# Designing an antibody Fv against the molybdopterin synthase sulfur carrier subunit

The target is the molybdopterin synthase sulfur carrier subunit from Actinomycetes.

Target sequence: MSTPPRTPAGPVTVRYFAGARAATGIESETRSAATLEELVGQLVDAHGERLERVLTACSFLVDGTQTRDRSLPLAPGAVVDVLPPFAGG

Starting Fv, numbered sequentially along each chain: VH: QVQLVQSGAEVKKPGASVKVSCKASGYTFTDLYNHWVRQAPGQGLEWMGYINFEFTRIKYHQNFKDRVTMTRDTSISTAYMELSRLRSDDTAVYYCARTEVDEDGRWYGKYWGQGTTVTVSS VL: DIVMSQSPSSLSASVGDRVTITCKSSQSDSDNILYSEDLAWYQQKPGKSPKLLIYWEHNQESGVPDRFSGSGSGTDFTLTISSLQPEDFATYYCQQEYKSQTFGQGTKLEIK

All structures here are computed rather than measured, so read every effect on binding as a prediction.

## Around target Arg53 and Thr56

Step 1. What does heavy Y33V, in CDR-H1, do to the starting design?

Prediction: The effect is negative, and the starting design stays. Heavy Tyr33 rests against target Arg53 and Thr56, hydrogen bonding to Thr56 and to the Arg53 backbone. With valine, no reliable binding arrangement emerges. A short side chain without a hydroxyl probably cannot replace either the ring's packing or its bonds.

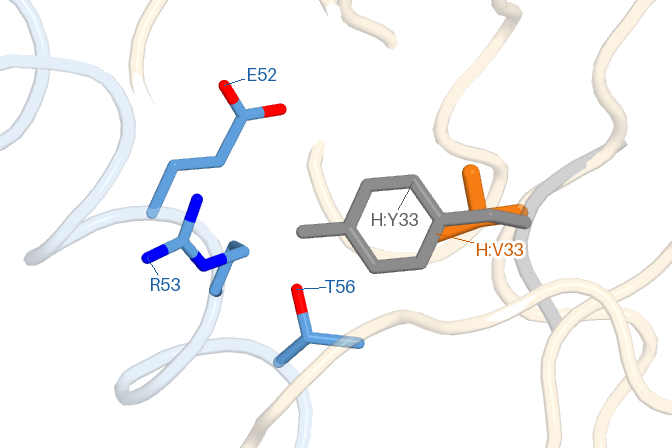
Heavy Y33V beside target Glu52, Arg53 and Thr56, with the old side chain gray, the new one orange and target residues blue. Each close-up shows one of several predicted models, with close polar atoms joined by dashes; a bond that most other predictions lack is treated as absent in the text.

Step 2. How does heavy N52I, in CDR-H2, compare with the starting design?

Prediction: Expected binding is about the same, and the mutation is not kept. Heavy Asn52 hydrogen bonds to target Thr56, which isoleucine only grazes. Heavy Tyr50 loses its bond to target Glu49, and heavy Phe55 leaves target Val40 and Leu55. A new backbone hydrogen bond from light Ser100 to target Glu49 may partly compensate.

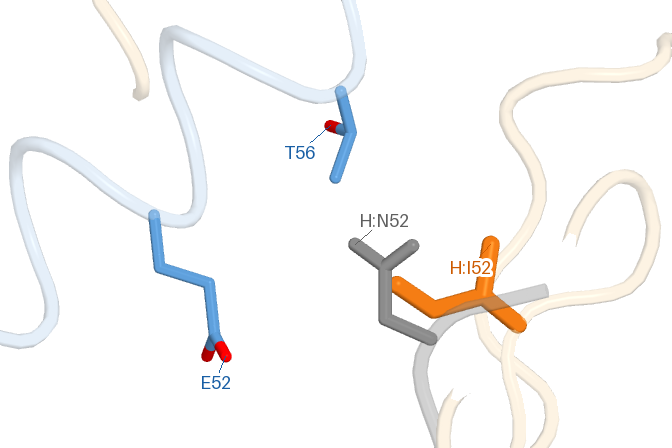
Heavy N52I beside target Glu52 and Thr56.

Step 3. What if the same position takes a longer amide, heavy N52Q?

Prediction: This variant is expected to be a weaker binder, so Asn52 stays. Its placement on the target is uncertain. Since isoleucine gives up the bond to target Thr56 at no apparent cost, glutamine's extra length is a likelier problem than loss of that bond alone.

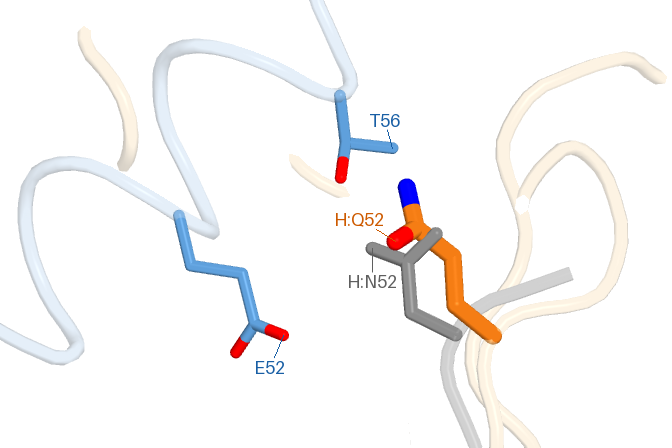
Heavy N52Q, overlaid on the earlier design's pose, with target Glu52 and Thr56.

Step 4. What follows from heavy V101E, in CDR-H3?

Prediction: The predicted effect is strongly negative, and valine is retained. Heavy Val101 lies against target Arg53 and Thr56, whereas the glutamate variant has no dependable modelled fit. An acid might seem a natural partner for arginine, but this spot probably needs compact, nonpolar packing and cannot repay the cost of burying a charge.

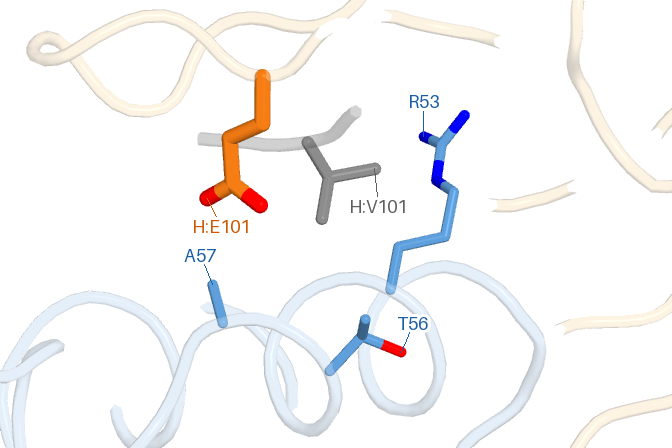
Heavy V101E, overlaid on the earlier design's pose, with target Arg53, Thr56 and Ala57.

## Heavy CDR-H3 and light CDR-L1

Step 5. How does the design respond to heavy D104Y, further along CDR-H3?

Prediction: The effect is positive, making this the best design so far. Heavy Asp104 only brushes target Gly19, Arg50 and Val54. Tyrosine settles against Gly19, and heavy Glu54 gains contact with target Thr56. Glycine has no side chain, so it plausibly leaves a patch of helix backbone that a flat ring can cover.

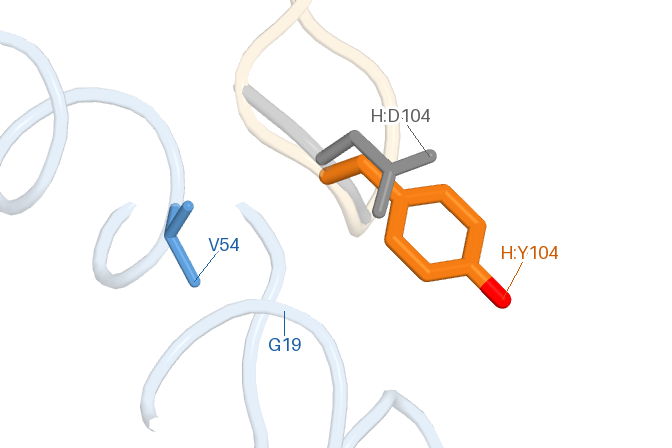
Heavy D104Y beside target Gly19 and Val54.

Step 6. With heavy Tyr104 carried forward, what does heavy T99E do?

Prediction: A much weaker binder is expected, and the mutation is dropped. Heavy Thr99, at the base of CDR-H3, has no lasting contact with the target, yet the variant cannot be placed with confidence. Direct contacts do not explain this. A longer, charged side chain may disturb the loop's support.

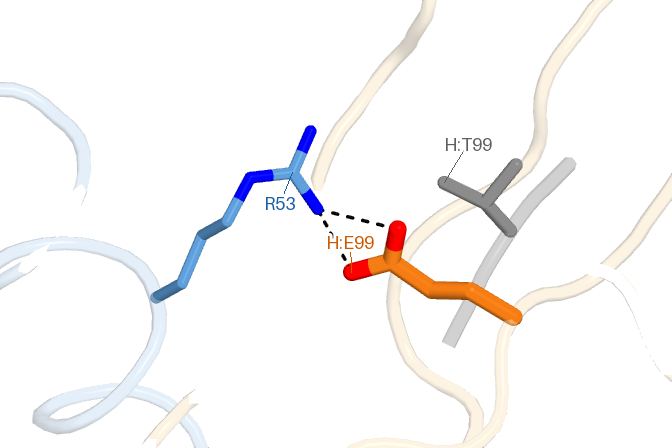
Heavy T99E with target Arg53.

Step 7. What is the effect of light D31F, in CDR-L1?

Prediction: The predicted effect is neutral, so light Asp31 stays. The aspartate makes no consistent target contact, while phenylalanine leans on target Arg50. Meanwhile, target Thr56 loses its hydrogen bond with heavy Tyr33 and its packing with heavy Glu54. The gain and the losses may cancel.

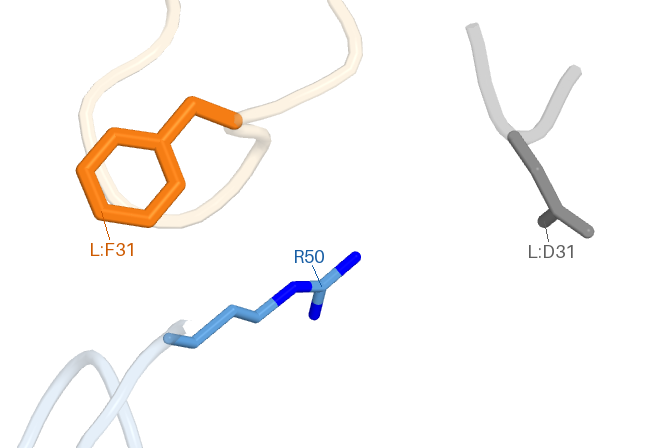
Light D31F near target Arg50, with the old binder overlaid on the new pose.

Step 8. Back in CDR-H3, how does heavy R106W fare?

Prediction: It is expected to be a far weaker binder and is set aside. Heavy Arg106 makes only glancing contact with target Arg50, and the tryptophan variant yields no trustworthy complex. So slight a contact does not account for the loss. The bulky ring may alter the loop, whose Gly105 and Trp107 engage target Arg53.

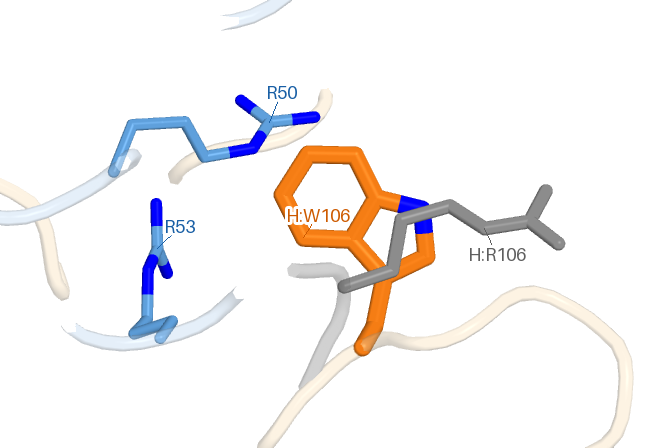
Heavy R106W, overlaid on the earlier design's pose, with target Arg50 and Arg53.

## CDR-H1, CDR-H2 and the light-chain edge

Step 9. What happens with heavy Y33L, which supplies a larger aliphatic group than valine?

Prediction: The effect is strongly negative, and tyrosine remains. In the best design so far, heavy Tyr33 contacts target Arg53 and Thr56 and hydrogen bonds to the latter. Leucine leaves the binding arrangement unresolved, suggesting that hydrophobic bulk alone is insufficient here.

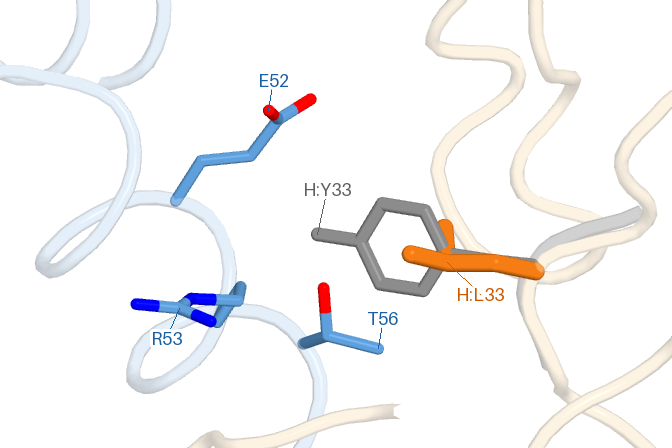
Heavy Y33L, overlaid on the earlier design's pose, with target Glu52, Arg53 and Thr56.

Step 10. How does heavy E54W, in CDR-H2, change binding?

Prediction: The variant is expected to be a stronger binder and becomes the best design so far. Before the mutation, heavy Glu54 touches target Thr56 and forms a salt bridge with target Arg70. Tryptophan spreads across target Val40, Phe60, Arg68 and Arg70, hydrogen bonds to the Arg68 backbone, and bonds to Arg70 through its own backbone.

There are costs: heavy Phe55 leaves target Leu55, light Asp38 loses its salt bridge to target Arg53, and heavy Arg72 sits near the like charge of target Arg70. The indole's broad surface and hydrogen bond donor appear to outweigh them.

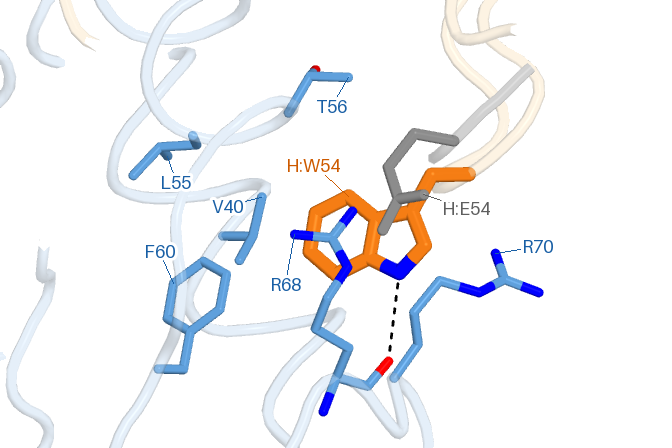
Heavy E54W among target Val40, Leu55, Thr56, Phe60, Arg68 and Arg70.

Step 11. With heavy Trp54 in place, what does light D31F do?

Prediction: Modelled binding is again essentially unchanged, and the mutation is left out. This time neither side chain holds a target contact. Heavy Tyr33 gains packing and a hydrogen bond with target Glu52, the backbone bond from heavy Gly105 switches from target Arg53 to Arg50, and light Glu37 loses its salt bridge to Arg50. These shifts seem to balance.

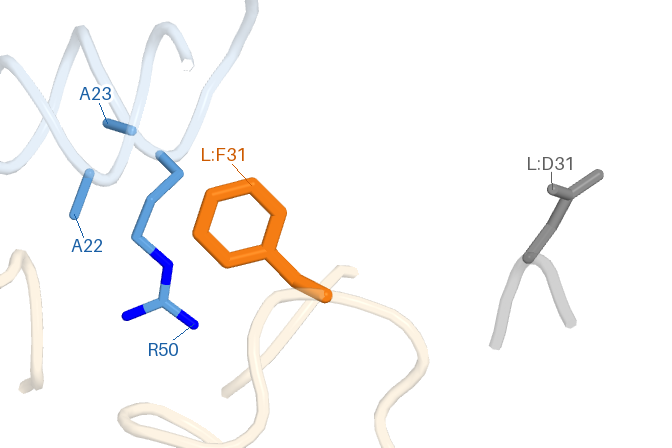
Light D31F with target Ala22, Ala23 and Arg50, the old binder overlaid on the new pose.

Step 12. What comes of a small polar residue in CDR-H1, heavy Y33N?

Prediction: A large negative effect is predicted, so the design keeps tyrosine. No convincing complex is found with asparagine. Its amide can hydrogen bond, but it probably lacks the reach and surface that heavy Tyr33 offers target Arg53 and Thr56.

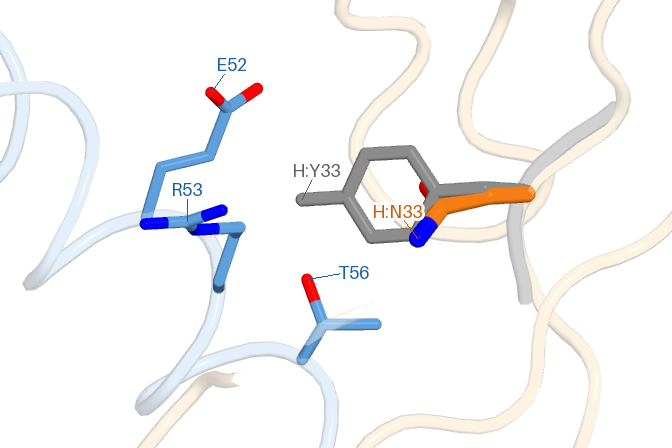
Heavy Y33N, overlaid on the earlier design's pose, with target Glu52, Arg53 and Thr56.

## Across the heavy-chain loops

Step 13. What does heavy E103L do where CDR-H3 meets the target's C-terminal loop?

Prediction: The result is expected to be a much weaker binder and is not adopted. Heavy Glu103 lies against target Pro85, and leucine reaches both Pro84 and Pro85. Heavy Tyr33 and Tyr50 add packing with target Glu52 and Glu49, respectively, while heavy Trp54 loses its bond to the target Arg68 backbone. These contacts do not readily explain so large a drop, and they show that added packing need not improve a design.

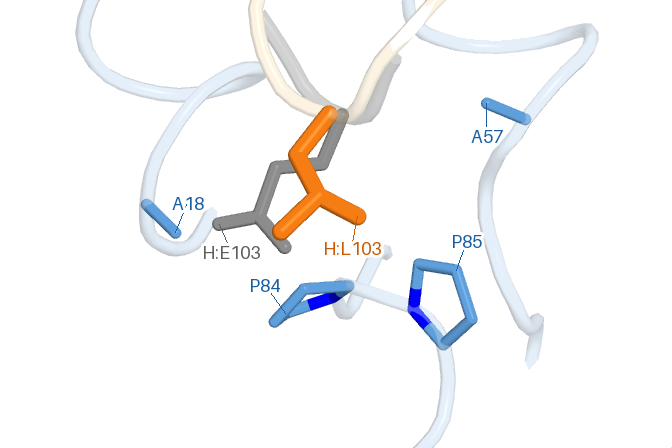
Heavy E103L beside target Ala18, Ala57, Pro84 and Pro85.

Step 14. How does heavy Y33S, a hydroxyl without the ring, perform?

Prediction: Its effect is strongly negative, leaving the best design so far unchanged. The variant has no well-defined position on the target. Serine holds its hydroxyl close to the backbone, probably too far back to replace tyrosine's bond to target Thr56, and offers little surface to target Arg53.

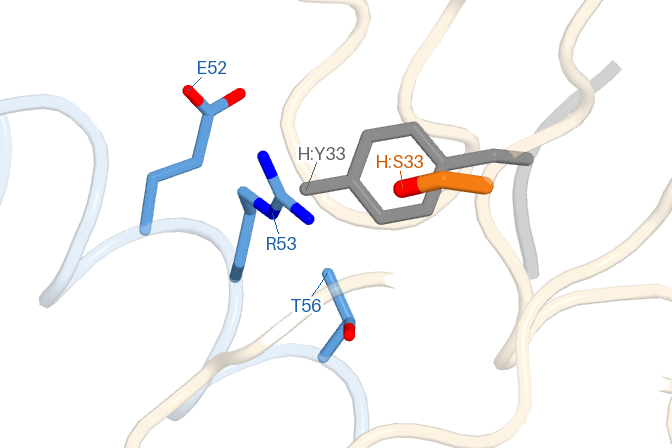
Heavy Y33S beside target Glu52, Arg53 and Thr56.

Step 15. What about serine in CDR-H2, heavy W54S?

Prediction: This is expected to be a far weaker binder, so tryptophan stays. Serine keeps none of the contacts with target Val40, Phe60, Arg68 and Arg70. Heavy Leu32 also parts from target Thr56, and heavy Arg57 loses its salt bridge to target Asp45.

Salt bridges form from heavy Asp31 to target Arg68 and from light Asp38 to target Arg53, and heavy Arg72 no longer crowds target Arg70. These apparently cannot replace what the indole supplies.

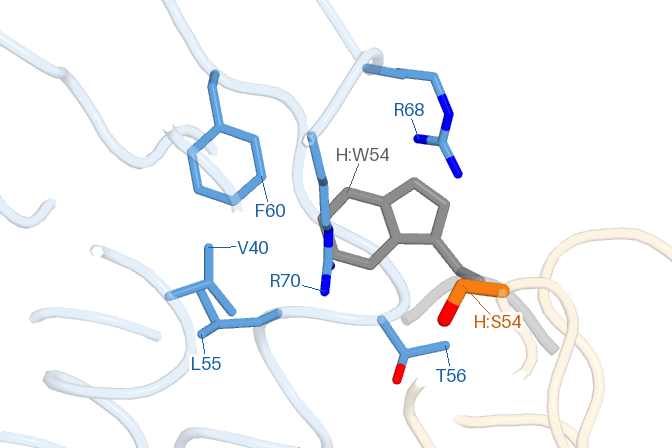
Heavy W54S among target Val40, Leu55, Thr56, Phe60, Arg68 and Arg70.

Step 16. How does a beta-branched side chain behave in heavy E103I?

Prediction: The predicted effect is negative, and glutamate is retained. Isoleucine preserves the contact with target Pro85. Heavy Tyr33 and Tyr50 gain the same packing as with leucine, while heavy Leu32 loses touch with target Thr56. Both nonpolar replacements fall short, so glutamate's charge or polarity may matter in a way the contacts do not show.

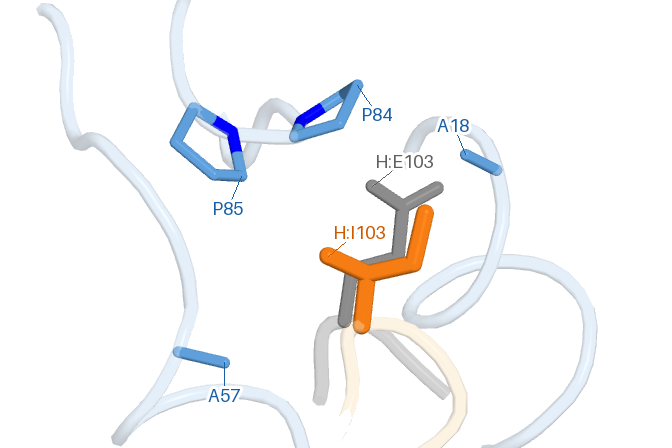
Heavy E103I beside target Ala18, Ala57, Pro84 and Pro85.

Step 17. What does the longer amide of heavy Y33Q bring?

Prediction: A much weaker binder is expected, and the mutation is discarded. Tyrosine's packing against target Arg53 and Thr56, and its bond to Thr56, give way to an uncertain placement. Taken with valine, leucine, asparagine and serine, this suggests a need for the aromatic ring, perhaps together with its hydroxyl.

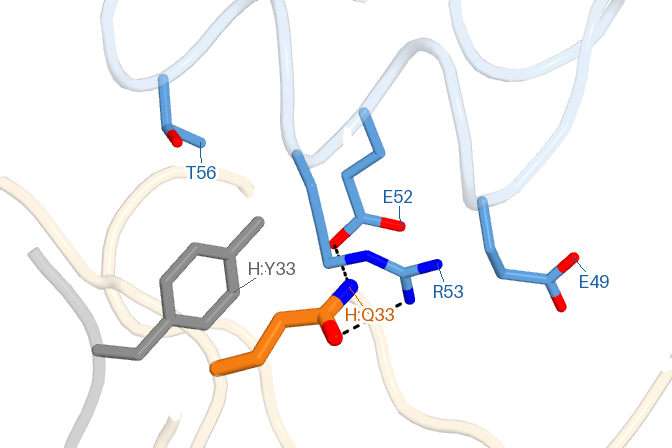
Heavy Y33Q beside target Glu49, Glu52, Arg53 and Thr56.

Step 18. What happens when heavy D31T removes a charge from CDR-H1?

Prediction: The effect is positive, and the mutation is carried forward. Neither aspartate nor threonine keeps a contact with the target. Elsewhere, heavy Tyr33 gains a hydrogen bond to target Glu52, heavy Trp54 reaches target Leu55, and heavy Phe55 meets target Gly41. The benefit is presumably indirect, perhaps through a small adjustment of the neighboring loops.

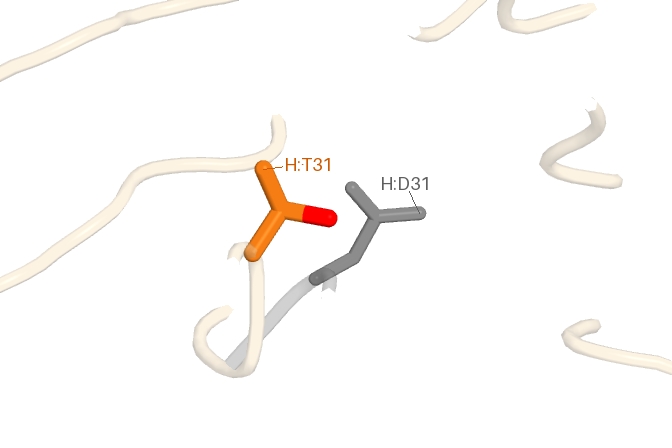
Heavy D31T, with no target residue near enough to be drawn.

## The whole interface

The best design overall carries heavy D31T + E54W + D104Y, with the light chain unchanged. It is expected to be a far stronger binder than the starting design, and its interface is modelled with confidence.

Final Fv: VH: QVQLVQSGAEVKKPGASVKVSCKASGYTFTTLYNHWVRQAPGQGLEWMGYINFWFTRIKYHQNFKDRVTMTRDTSISTAYMELSRLRSDDTAVYYCARTEVDEYGRWYGKYWGQGTTVTVSS VL: DIVMSQSPSSLSASVGDRVTITCKSSQSDSDNILYSEDLAWYQQKPGKSPKLLIYWEHNQESGVPDRFSGSGSGTDFTLTISSLQPEDFATYYCQQEYKSQTFGQGTKLEIK

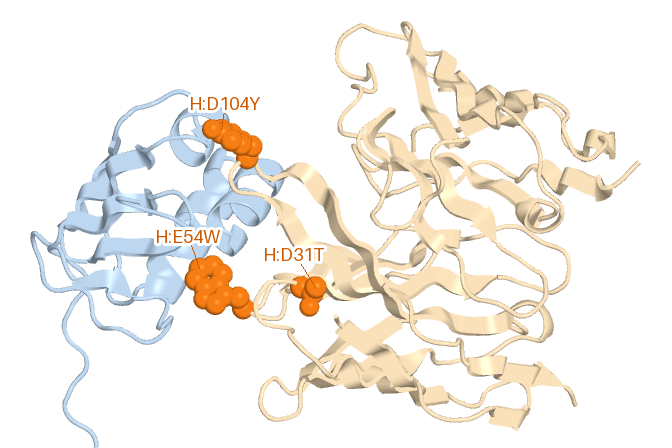
The final complex, with the target pale blue, the binder pale orange and side chains that differ from the start as orange spheres.

The predictions favor a binder that grips target Arg53 and Thr56 with tyrosine at heavy 33 and a compact, nonpolar valine at heavy 101. Heavy Leu32, Asn52, Gly105 and Trp107 surround this center. Nearby, heavy Tyr50, Arg57 and Lys59 meet the acidic stretch of target Asp45, Glu49 and Glu52, and light Glu37 pairs with target Arg50, although no step tests these pairings directly.

On either side, the predictions favor aromatic surface: tryptophan at heavy 54 for the patch around target Val40, Phe60, Arg68 and Arg70, and tyrosine at heavy 104 over target Gly19. They also prefer threonine to aspartate at heavy 31, and glutamate to leucine or isoleucine at heavy 103. Phenylalanine at light 31 and isoleucine at heavy 52 bring no predicted advantage.

The predictions argue against aliphatic or smaller polar replacements for heavy Tyr33, serine at heavy 54, glutamine at heavy 52, glutamate at heavy 99 or 101, and tryptophan at heavy 106. They also favor caution with CDR-H3 residues that have little target contact, since changing them can still be costly.